# Designing a nanobody against the bacterial SH3 domain of *Moraxella cuniculi*

Target, a bacterial SH3 domain from *Moraxella cuniculi*: MNIKLIAFALIGTLGALTANANQYTLQSGSAYIQTKTDGYVYMRNAPHPNATRIQRLNDYTDVQVLSCEGRTVRRTDVAAQGQKGKWCRVSANGRTGYVFSPYLRYY

Starting nanobody, numbered sequentially along the chain: QVQLVESGGGLVQAGGSLRLSCAASGFTFDILKEAWYRQAPGKEREWVAAILVPDGITKYADSVKGRFTISRDNAKNTVYLQMNSLKPEDTAVYYCYVFSSGAYWGQGTQVTVSA

Computed backbone of the complex, before any changes:
């Protein structure tokens, strides 16, 4: 069974209205980077803060959020300031990797 | 089909001004962000200015703050970049960028600032 297809369908089902409604219901997965400190975050190759960096994503960089599965964790390092969230798979600048969910603001 | 058509580039002396336009058409989803990037010869493409369409928030790279102004005409789906007090280091190909259901790029327009 393709769990990815089921997740896609569930997301699409939540926004499954007329085609016109999709224009106003937040084009699913569209988001941008927003940090509390007008900074940047790294896209990582695995869902943790010490994983290898793929690229730097500055504030307001557009991303597509592909999935936010897994456990909610609290990050205690200085950059995350104790925030809770999930590591989400995102696509940005033609690359795919992980970004911690509190840095994502949906349109 | 989605089209981004830039115009307004050209040759200008240092201290002069240019206004770039980017007309966007063919989008089926609302435009969420419009931006300008530039790429000088031998350098990586860099962000210049952006406007977040739902909130109206504008942002600028430090190198252009106070000299460049981004704006849009909502009725025409056209974004502008007013460039004042131009310097030779502003010489580059300027690209329109639109974020909607994904990222879209224009073909670029040359801006050349002579000393």
């Amino acid at each position: 069974m393709n769990i990815k297809l089921i997740a896609f369908a569930l997301i699409g089902t939540l926004g499954a209205l007329t085609a016109n409604a999709n224009q106003y219901t937040l084009q699913s997965g569209s988001a941008y980077i927003q940090t509390k400190t007008d900074g940047y975050v790294y896209m990582r190759n695995a869902p943790h803060p010490n994983a290898t960096r793929i690229q730097r994503l500055n504030d307001y960089t557009d991303v597509q959020v592909l999935s936010c599965e897994g456990r909610t964790v609290r990050r205690t390092d200085v950059a995350a300031q104790g925030q809770k969230g999930k590591w989400c798979r995102v696509s940005a600048n033609g690359r795919t990797g992980y970004v911690f969910s509190p840095y994502l603001r949906y349109y | 089909q989605v089209q981004l058509v830039e115009s307004g580039g050209g040759l200008v002396q240092a201290g002069g001004s240019l206004r770039l336009s980017c007309a966007a058409s063919g989008f089926t989803f609302d435009i969420l962000k419009e931006a300008w990037y530039r790429q000088a010869p031998g350098k990586e493409r860099e962000w210049v200015a952006a406007i977040l369409v739902p909130d109206g928030i504008t942002k600028y790279a430090d190198s252009v703050k106070g000299r460049f102004t981004i704006s849009r005409d909502n009725a025409k789906n056209t974004v502008y970049l007013q460039m004042n007090s131009l310097k030779p280091e502003d010489t580059a190909v300027y690209y329109c960028y639109v974020f909607s259901s994904g990222a879209y790029w224009g073909q670029g327009t040359q801006v050349t600032v002579s000393a």

Every structure described here is computed, and so is every outcome: a gain or loss in binding means a model's prediction, not a laboratory measurement.

## CDR1 and its neighbours in CDR2 and CDR3

The starting nanobody is the first template. The first variant carries Phe29→Tyr/Asp30→Ser, both in CDR1, and is predicted to be harmless, ranking about level. In the template, Phe29 packs against the target's Gln23 and Gln27, while the backbone of Asp30 hydrogen-bonds to Gln27. In the variant, Tyr29 and Ser30 each make only slight contact with Gln27. The contacts do not explain why this thinning costs nothing. The template is kept.

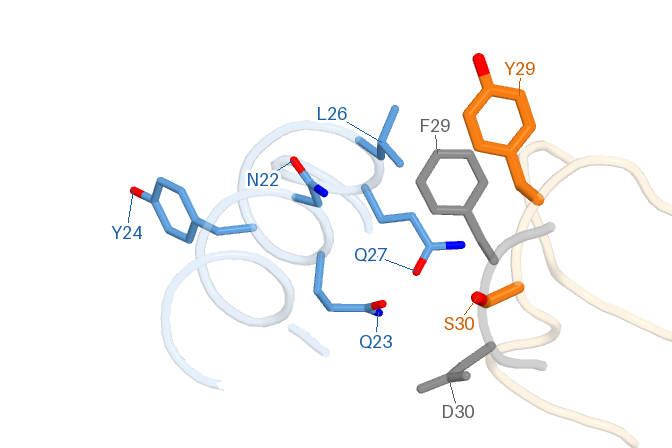
Close-up of Phe29→Tyr/Asp30→Ser, with the old side chains gray, the new ones orange and the target's residues, including Gln23 and Gln27, blue. The close-ups each come from a single predicted structure, whose polar contacts are dashed; a bond that most other predictions lack is treated as absent in the text.

The next variant joins CDR1 to CDR3 with Leu32→Ile/Tyr97→Phe. It ranks lower in the prediction, so the template does not change. Leu32 packs on the target's Tyr107, and Tyr97 hydrogen-bonds to the target's Asp62. The variant's own contacts cannot be placed with confidence. One plausible cause is that Phe97 lacks the hydroxyl group tyrosine uses to hydrogen-bond, but the two swaps came together and neither can be blamed alone.

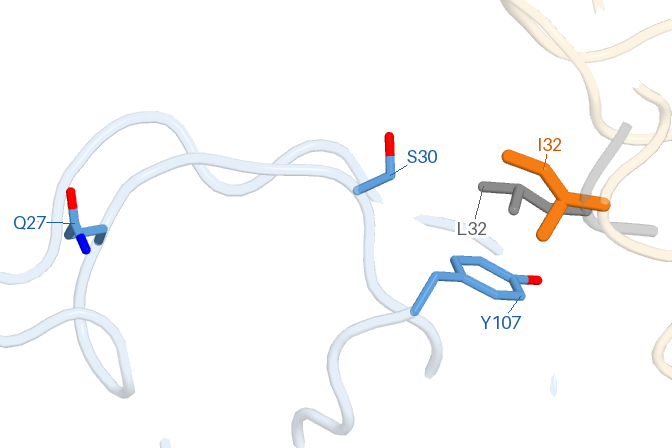
Close-up of Leu32→Ile beside the target's Gln27, Ser30 and Tyr107.

Leu32→Tyr/Leu52→Ala changes one residue in CDR1 and one in CDR2. This variant also comes out behind in the prediction, and the template stands. Leu32 again starts from its packing on the target's Tyr107, whereas Leu52 only grazes the target's Tyr32 and Tyr107. No reliable contacts are available for the new side chains. Alanine is smaller than leucine and may reach less of the target, but the pair leaves the two effects tangled.

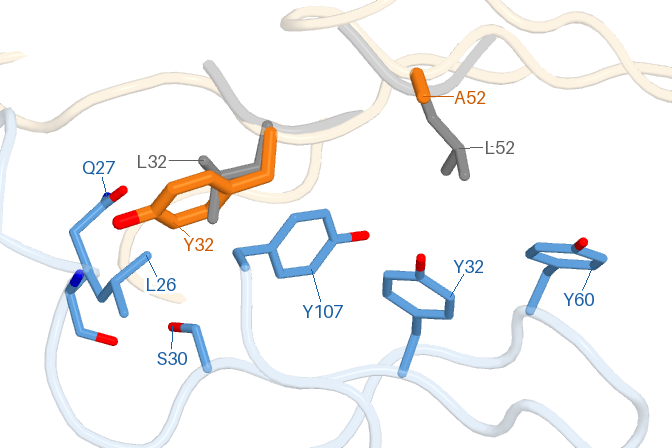
Close-up of Leu32→Tyr/Leu52→Ala, the variant laid onto the earlier design's pose, with the target's Tyr32, Tyr60 and Tyr107 among the residues drawn.

## CDR2 and the tip of CDR3

Pro54→Arg/Ser101→Ala pairs a swap in CDR2 with one in CDR3. It is predicted to be helpful, ranks higher, and becomes the new template. Pro54 has no steady contact with the target, while Arg54 packs on the target's Met1, perhaps because arginine's side chain is much longer. Ser101 lightly touches the target's Gln64; Ala101 lightly touches Gln27, Ser30 and Gln64. The binder's pose also shifts, and nothing here separates the contribution of one swap from the other.

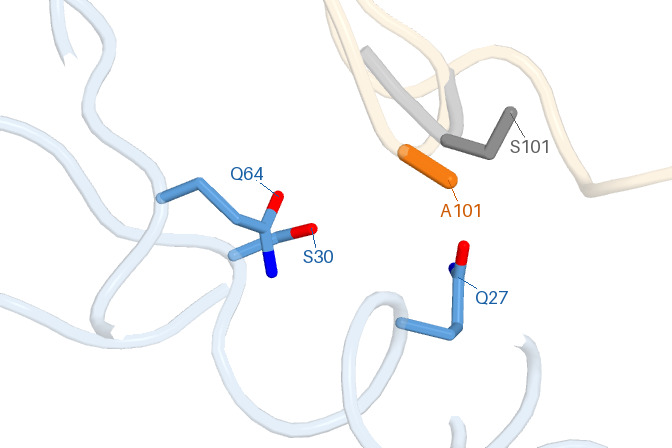
Close-up of Ser101→Ala, the old binder laid onto the new pose, near the target's Gln27, Ser30 and Gln64.

On this template, Lys59→Arg in CDR2 is tried alone. The prediction calls it harmless: the variant ranks about the same, and Lys59 is retained. Lys59 both packs on the target's Tyr60 and hydrogen-bonds to it. Arg59 keeps the packing but not the hydrogen bond, in a somewhat shifted pose. Since both residues are long and positively charged, what they share may be enough at this position.

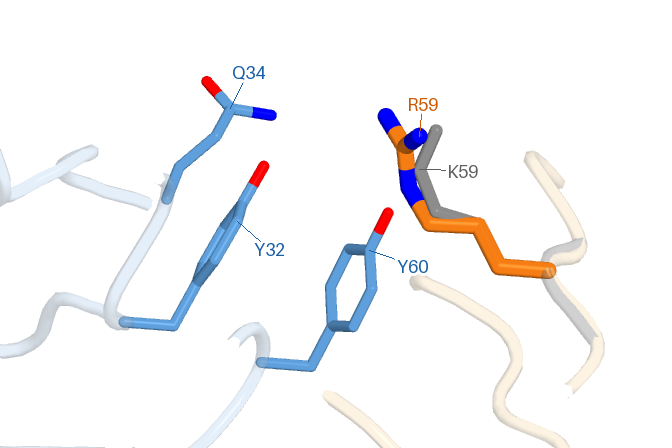
Close-up of Lys59→Arg, the old binder laid onto the new pose, with the target's Tyr32, Gln34 and Tyr60.

## CDR1 against the helix and the acidic strand

Leu32→Val/Gly102→Ser brings CDR1 and CDR3 together again. It neither gains nor loses noticeably in the prediction, and the template remains. Leu32 packs on the target's Tyr107; Val32 packs on both Ser30 and Tyr107. Gly102's light touch on Gln64 disappears with Ser102. As the pose shifts, the binder's Leu52 gains packing on Tyr107 and Phe99 gains packing on Val63, but Phe29 loses Gln23 and Gln27, and Lys33 loses its hydrogen bond to the backbone of Tyr60. These gains and losses may roughly cancel.

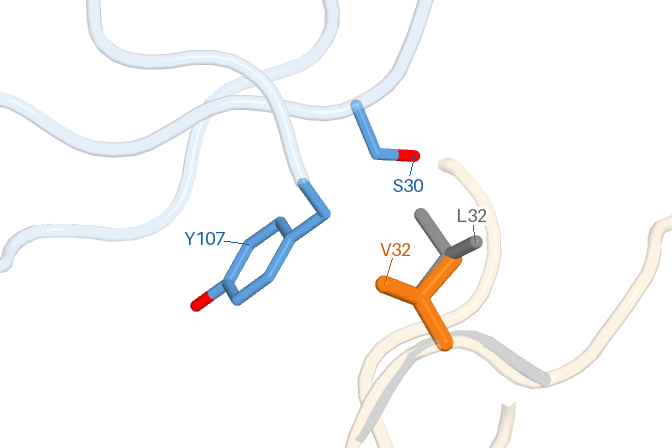
Close-up of Leu32→Val, the old binder laid onto the new pose, beside the target's Ser30 and Tyr107.

Phe29→His/Tyr97→Asp is predicted to be strongly harmful, ranking far lower than the template, which is kept. Phe29 packs on the target's Gln23 and Gln27. Tyr97 packs on the target's Asp62 and hydrogen-bonds to it. No trustworthy contacts emerge for the variant. A likely contributor is charge, since Asp97 would bring a second negative group towards Asp62, but His29 arrived at the same time and may share in the loss.

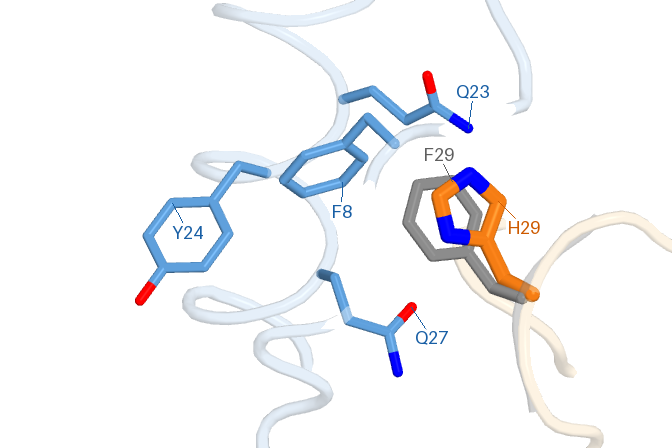
Close-up of Phe29→His, the variant laid onto the earlier design's pose, with the target's Phe8, Gln23, Tyr24 and Gln27.

The single swap Lys33→Arg sits at the end of CDR1 and comes out level in the prediction. Lys33 stays in the template. Its side chain hydrogen-bonds to the backbone of the target's Tyr60, and it packs on Asp62 and forms a salt bridge with it. Arg33 preserves that hydrogen bond and the salt bridge, packs on Tyr60 and Tyr107, and adds a hydrogen bond to Tyr107. The additions bring no predicted gain; the shared positive charge opposite Asp62 may be what matters most.

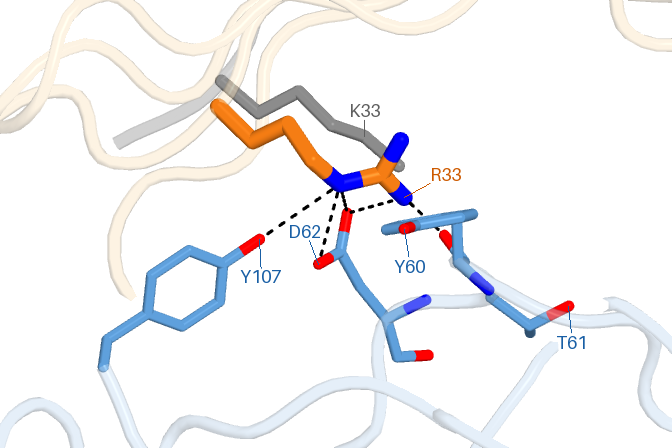
Close-up of Lys33→Arg with the target's Tyr60, Thr61, Asp62 and Tyr107.

Leu32→Tyr now appears without a partner. It is predicted to be harmful, ranking lower, and Leu32 is retained. Tyr32 of the binder packs on the target's Ser30 and Tyr107, so it gains a neighbour, yet the pose shifts and Phe29 loses its packing on Gln23 and Gln27. That loss is a weak explanation by itself, because the Val32 variant shared it and held level. Tyrosine's greater bulk may be the problem. The result also suggests that Tyr32 contributed to the earlier decline alongside Ala52, though that pair was tested on the first template.

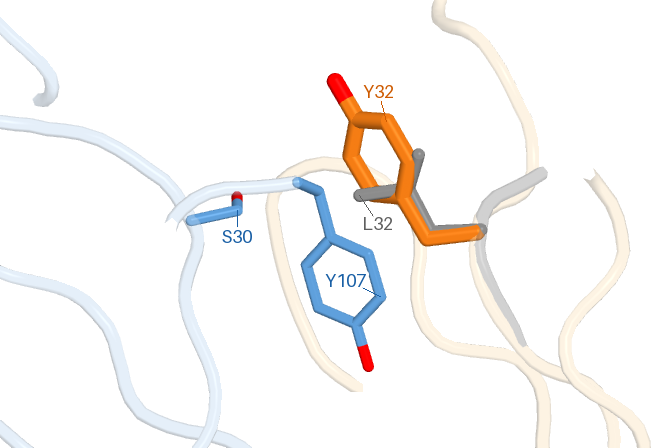
Close-up of Leu32→Tyr, the old binder laid onto the new pose, with the target's Ser30 and Tyr107.

Asp30→Glu lengthens an acidic side chain in CDR1. The predicted effect is neutral, and Asp30 stays. In the current template Asp30 only brushes the target's Gln27, while the backbone of Glu30 hydrogen-bonds to Gln27 in a shifted pose. Because that bond comes from the backbone, it does not depend directly on the side chain's chemistry. This may be why the position tolerates a change, as it also seemed to when Ser30 was paired with Tyr29.

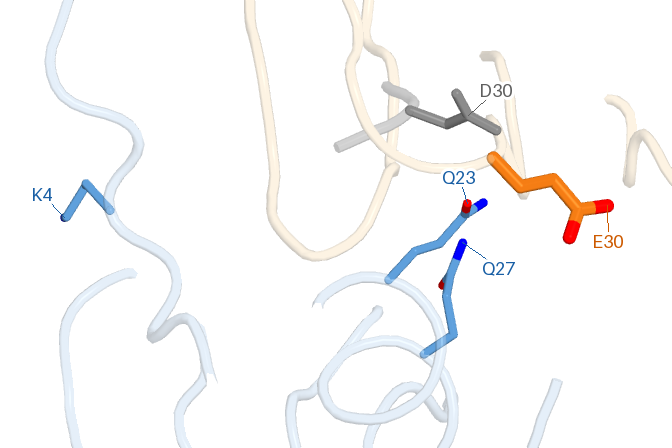
Close-up of Asp30→Glu near the target's Lys4, Gln23 and Gln27.

## The aromatic positions of CDR3, with CDR1 alongside

Phe99→Pro changes CDR3 alone. The variant falls far behind in the prediction, and Phe99 remains in the template. Phe99 packs on the target's Ser30, Asp62 and Tyr107. Pro99 cannot be placed confidently, so its contacts do not show directly what went wrong. The simplest inference is that proline, smaller and without an aromatic ring, cannot replace the packing surface of phenylalanine.

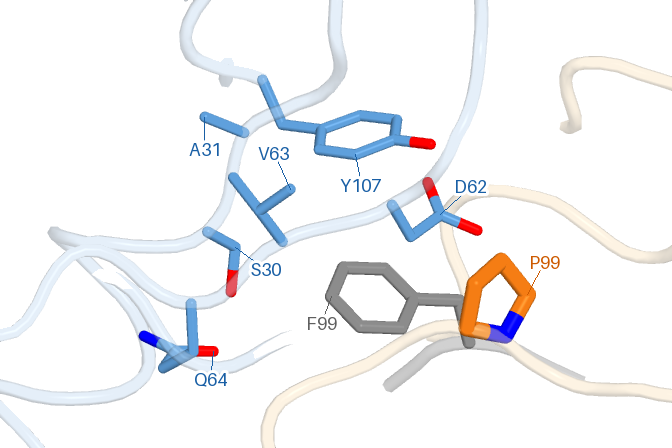
Close-up of Phe99→Pro, the variant laid onto the earlier design's pose, with the target's Ser30, Asp62, Val63 and Tyr107 among the residues drawn.

Phe29→Tyr/Tyr97→Met returns to two positions already seen. It is predicted to be severely harmful, and the template is unchanged. The template's Phe29 packs on Gln23 and Gln27, and its Tyr97 both packs on and hydrogen-bonds to Asp62. The variant's contacts are too uncertain to read. Methionine has no hydroxyl group with which to replace tyrosine's hydrogen bond. Tyr29 was harmless beside Ser30 on the first template, which turns suspicion towards Met97 without proving it.

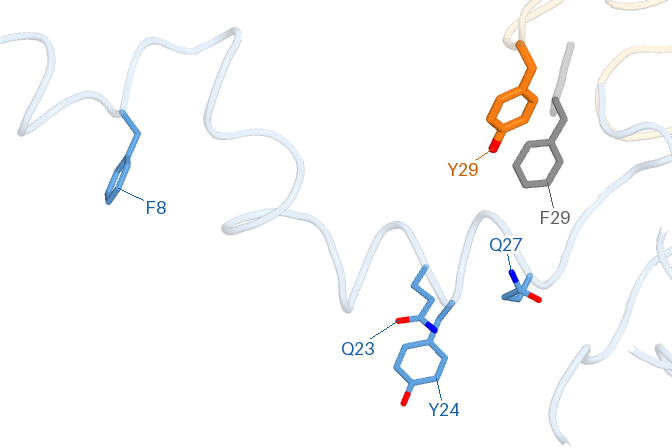
Close-up of Phe29→Tyr with the target's Phe8, Gln23, Tyr24 and Gln27.

Leu32→Tyr/Lys33→Arg combines two neighbouring CDR1 swaps, each already tried alone on this same template. Together they rank lower, and both original residues stay. Leu32 brings packing on Tyr107; Lys33 brings its salt bridge with Asp62 and its hydrogen bond to the backbone of Tyr60. The combined variant has no dependable contacts to compare. Since Arg33 alone was level and Tyr32 alone was harmful, the bulkier residue at position 32 is the likelier source of the decline.

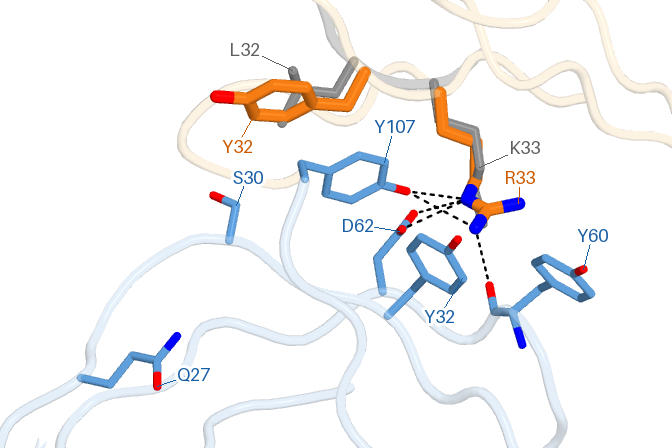
Close-up of Leu32→Tyr/Lys33→Arg with the target's Ser30, Tyr60, Asp62 and Tyr107 among the residues drawn.

Phe29→Tyr/Phe99→Leu alters an aromatic residue in each of CDR1 and CDR3. It comes out far behind in the prediction, leaving the template in place. Phe29 packs on Gln23 and Gln27, and Phe99 on Ser30, Asp62 and Tyr107. The model offers no secure placement for either replacement. Leucine is oily but not aromatic, so the loss of the ring at position 99 may matter, in keeping with Pro99. Still, the pair does not isolate Leu99 from Tyr29.

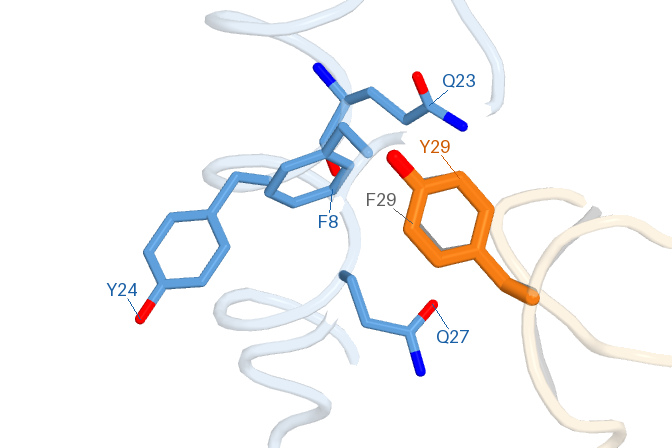
Close-up of Phe29→Tyr, the variant laid onto the earlier design's pose, with the target's Phe8, Gln23, Tyr24 and Gln27.

Arg54→Leu/Gly102→Ile joins CDR2 to the tip of CDR3. The prediction finds it harmless, with a rank about equal to the template's, so Arg54 and Gly102 are kept. Arg54 packs on the target's Met1, and Gly102 lightly touches Gln64. Neither Leu54 nor Ile102 holds a steady contact, and the pose shifts. The contact with Met1 may therefore be dispensable, although a compensating effect of Ile102 cannot be excluded.

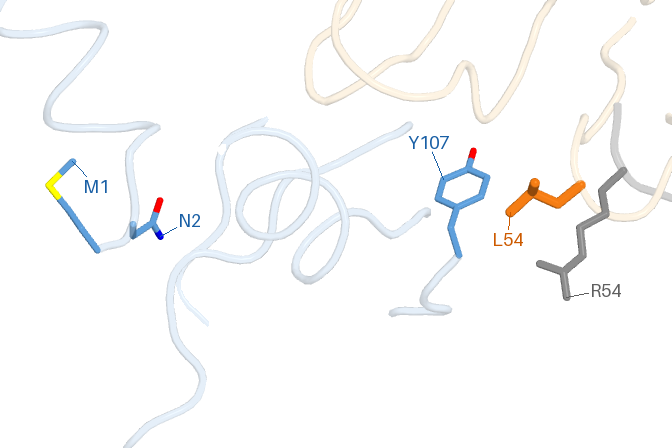
Close-up of Arg54→Leu near the target's Met1, Asn2 and Tyr107.

## The centre of CDR3 and the Tyr60 side

Phe99→Trp enlarges the aromatic side chain in CDR3. It is predicted to be helpful, ranks higher, and becomes the template. Phe99 packs on Ser30, Asp62 and Tyr107; Trp99 packs on all three plus Val63 and Gln64, and hydrogen-bonds to Ser30. The pose shifts too. The backbones of Asp30 and Ala101 now hydrogen-bond to Gln27, and Leu32 packs on Gln27. Tryptophan's larger aromatic surface probably accounts for at least some of the gain.

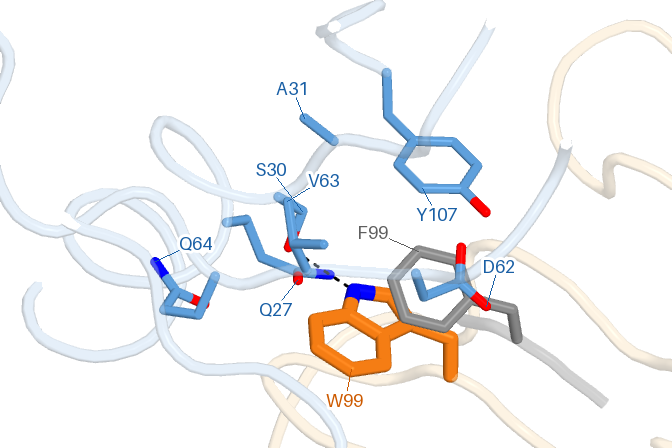
Close-up of Phe99→Trp with the target's Ser30, Asp62, Val63, Gln64 and Tyr107 among the residues drawn.

With Trp99 in place, Leu32→Trp is tested in CDR1. It ranks lower in the prediction, so Leu32 stays. Both Leu32 and Trp32 pack on the target's Gln27 and Tyr107, so the direct contacts look unchanged. Elsewhere, the backbone hydrogen bond from Ala101 to Gln27 is lost. Tryptophan may simply be too bulky here, an inference that also fits the harm done by Tyr32 alone.

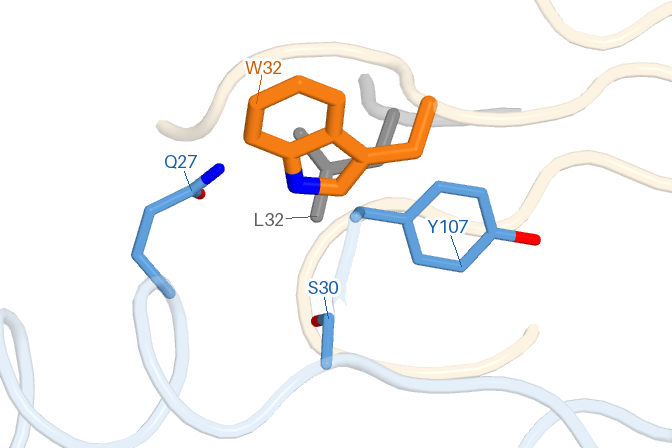
Close-up of Leu32→Trp with the target's Gln27, Ser30 and Tyr107.

Leu52→Glu/Gly56→Asp places two acidic residues in CDR2. The pair is predicted to be helpful, comes out ahead, and is carried forward. Leu52 only grazes the target's Tyr32 and Tyr107, whereas Glu52 packs on Tyr60 and hydrogen-bonds to it. Lys33 and Ala50 also gain packing on Tyr60. Position 56 has no steady target contact before or after. The contacts therefore point to Glu52, whose polar group can form a hydrogen bond that leucine's side chain cannot, but Asp56 was never tested apart from it.

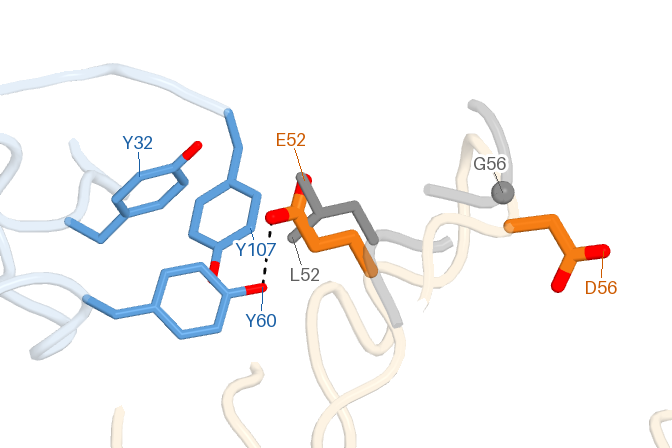
Close-up of Leu52→Glu/Gly56→Asp with the target's Tyr32, Tyr60 and Tyr107.

## The complete interface

The best design overall is this last template. It carries Leu52→Glu, Pro54→Arg, Gly56→Asp, Phe99→Trp and Ser101→Ala, and is predicted to rank far higher than the starting nanobody. Confidence in its modelled interface is moderate.

Best design: QVQLVESGGGLVQAGGSLRLSCAASGFTFDILKEAWYRQAPGKEREWVAAIEVRDDITKYADSVKGRFTISRDNAKNTVYLQMNSLKPEDTAVYYCYVWSAGAYWGQGTQVTVSA

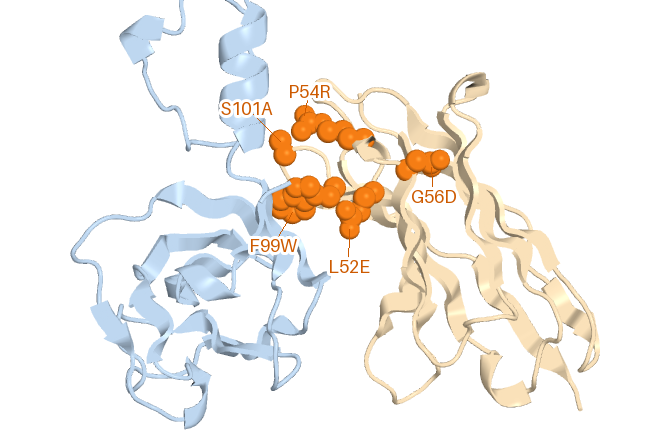
The whole final complex, with the target pale blue, the binder pale orange and the side chains that differ from the start shown as orange spheres.

## What this target wants from a binder

The predictions favor a large aromatic residue at position 99, set against the target's Ser30, Asp62, Val63 and Gln64. Trp99 ranks above Phe99, Pro99 is strongly harmful, and Leu99 fell far behind in company with Tyr29. At position 97 they favor tyrosine, which packs on and hydrogen-bonds to Asp62. Phe97, Asp97 and Met97 all came with losses, though always beside another swap.

Position 33 wants a positive charge facing Asp62, and lysine and arginine serve about equally. Position 59 likewise accepts either residue against Tyr60. Glutamate at position 52 appears to strengthen the Tyr60 side, with the reservation that Asp56 arrived with it.

Position 32 favors a modest, oily side chain near Gln27 and Tyr107. Leucine is the safest choice; valine held level beside Ser102, tyrosine and tryptophan were each harmful alone, and isoleucine remains unresolved because it came with Phe97. Phe29 packs on the helix around Gln23 and Gln27, but its importance is unsettled, since it was never changed alone. Position 30 is tolerant, and its useful hydrogen bond to Gln27 comes from the backbone.

Arg54 and Ala101 helped as a pair, yet Leu54 with Ile102 cost nothing, so contact with Met1 is not a firm requirement. Above all, the predictions advise against giving up the aromatic ring at 99, placing a negative charge at 97, or crowding position 32.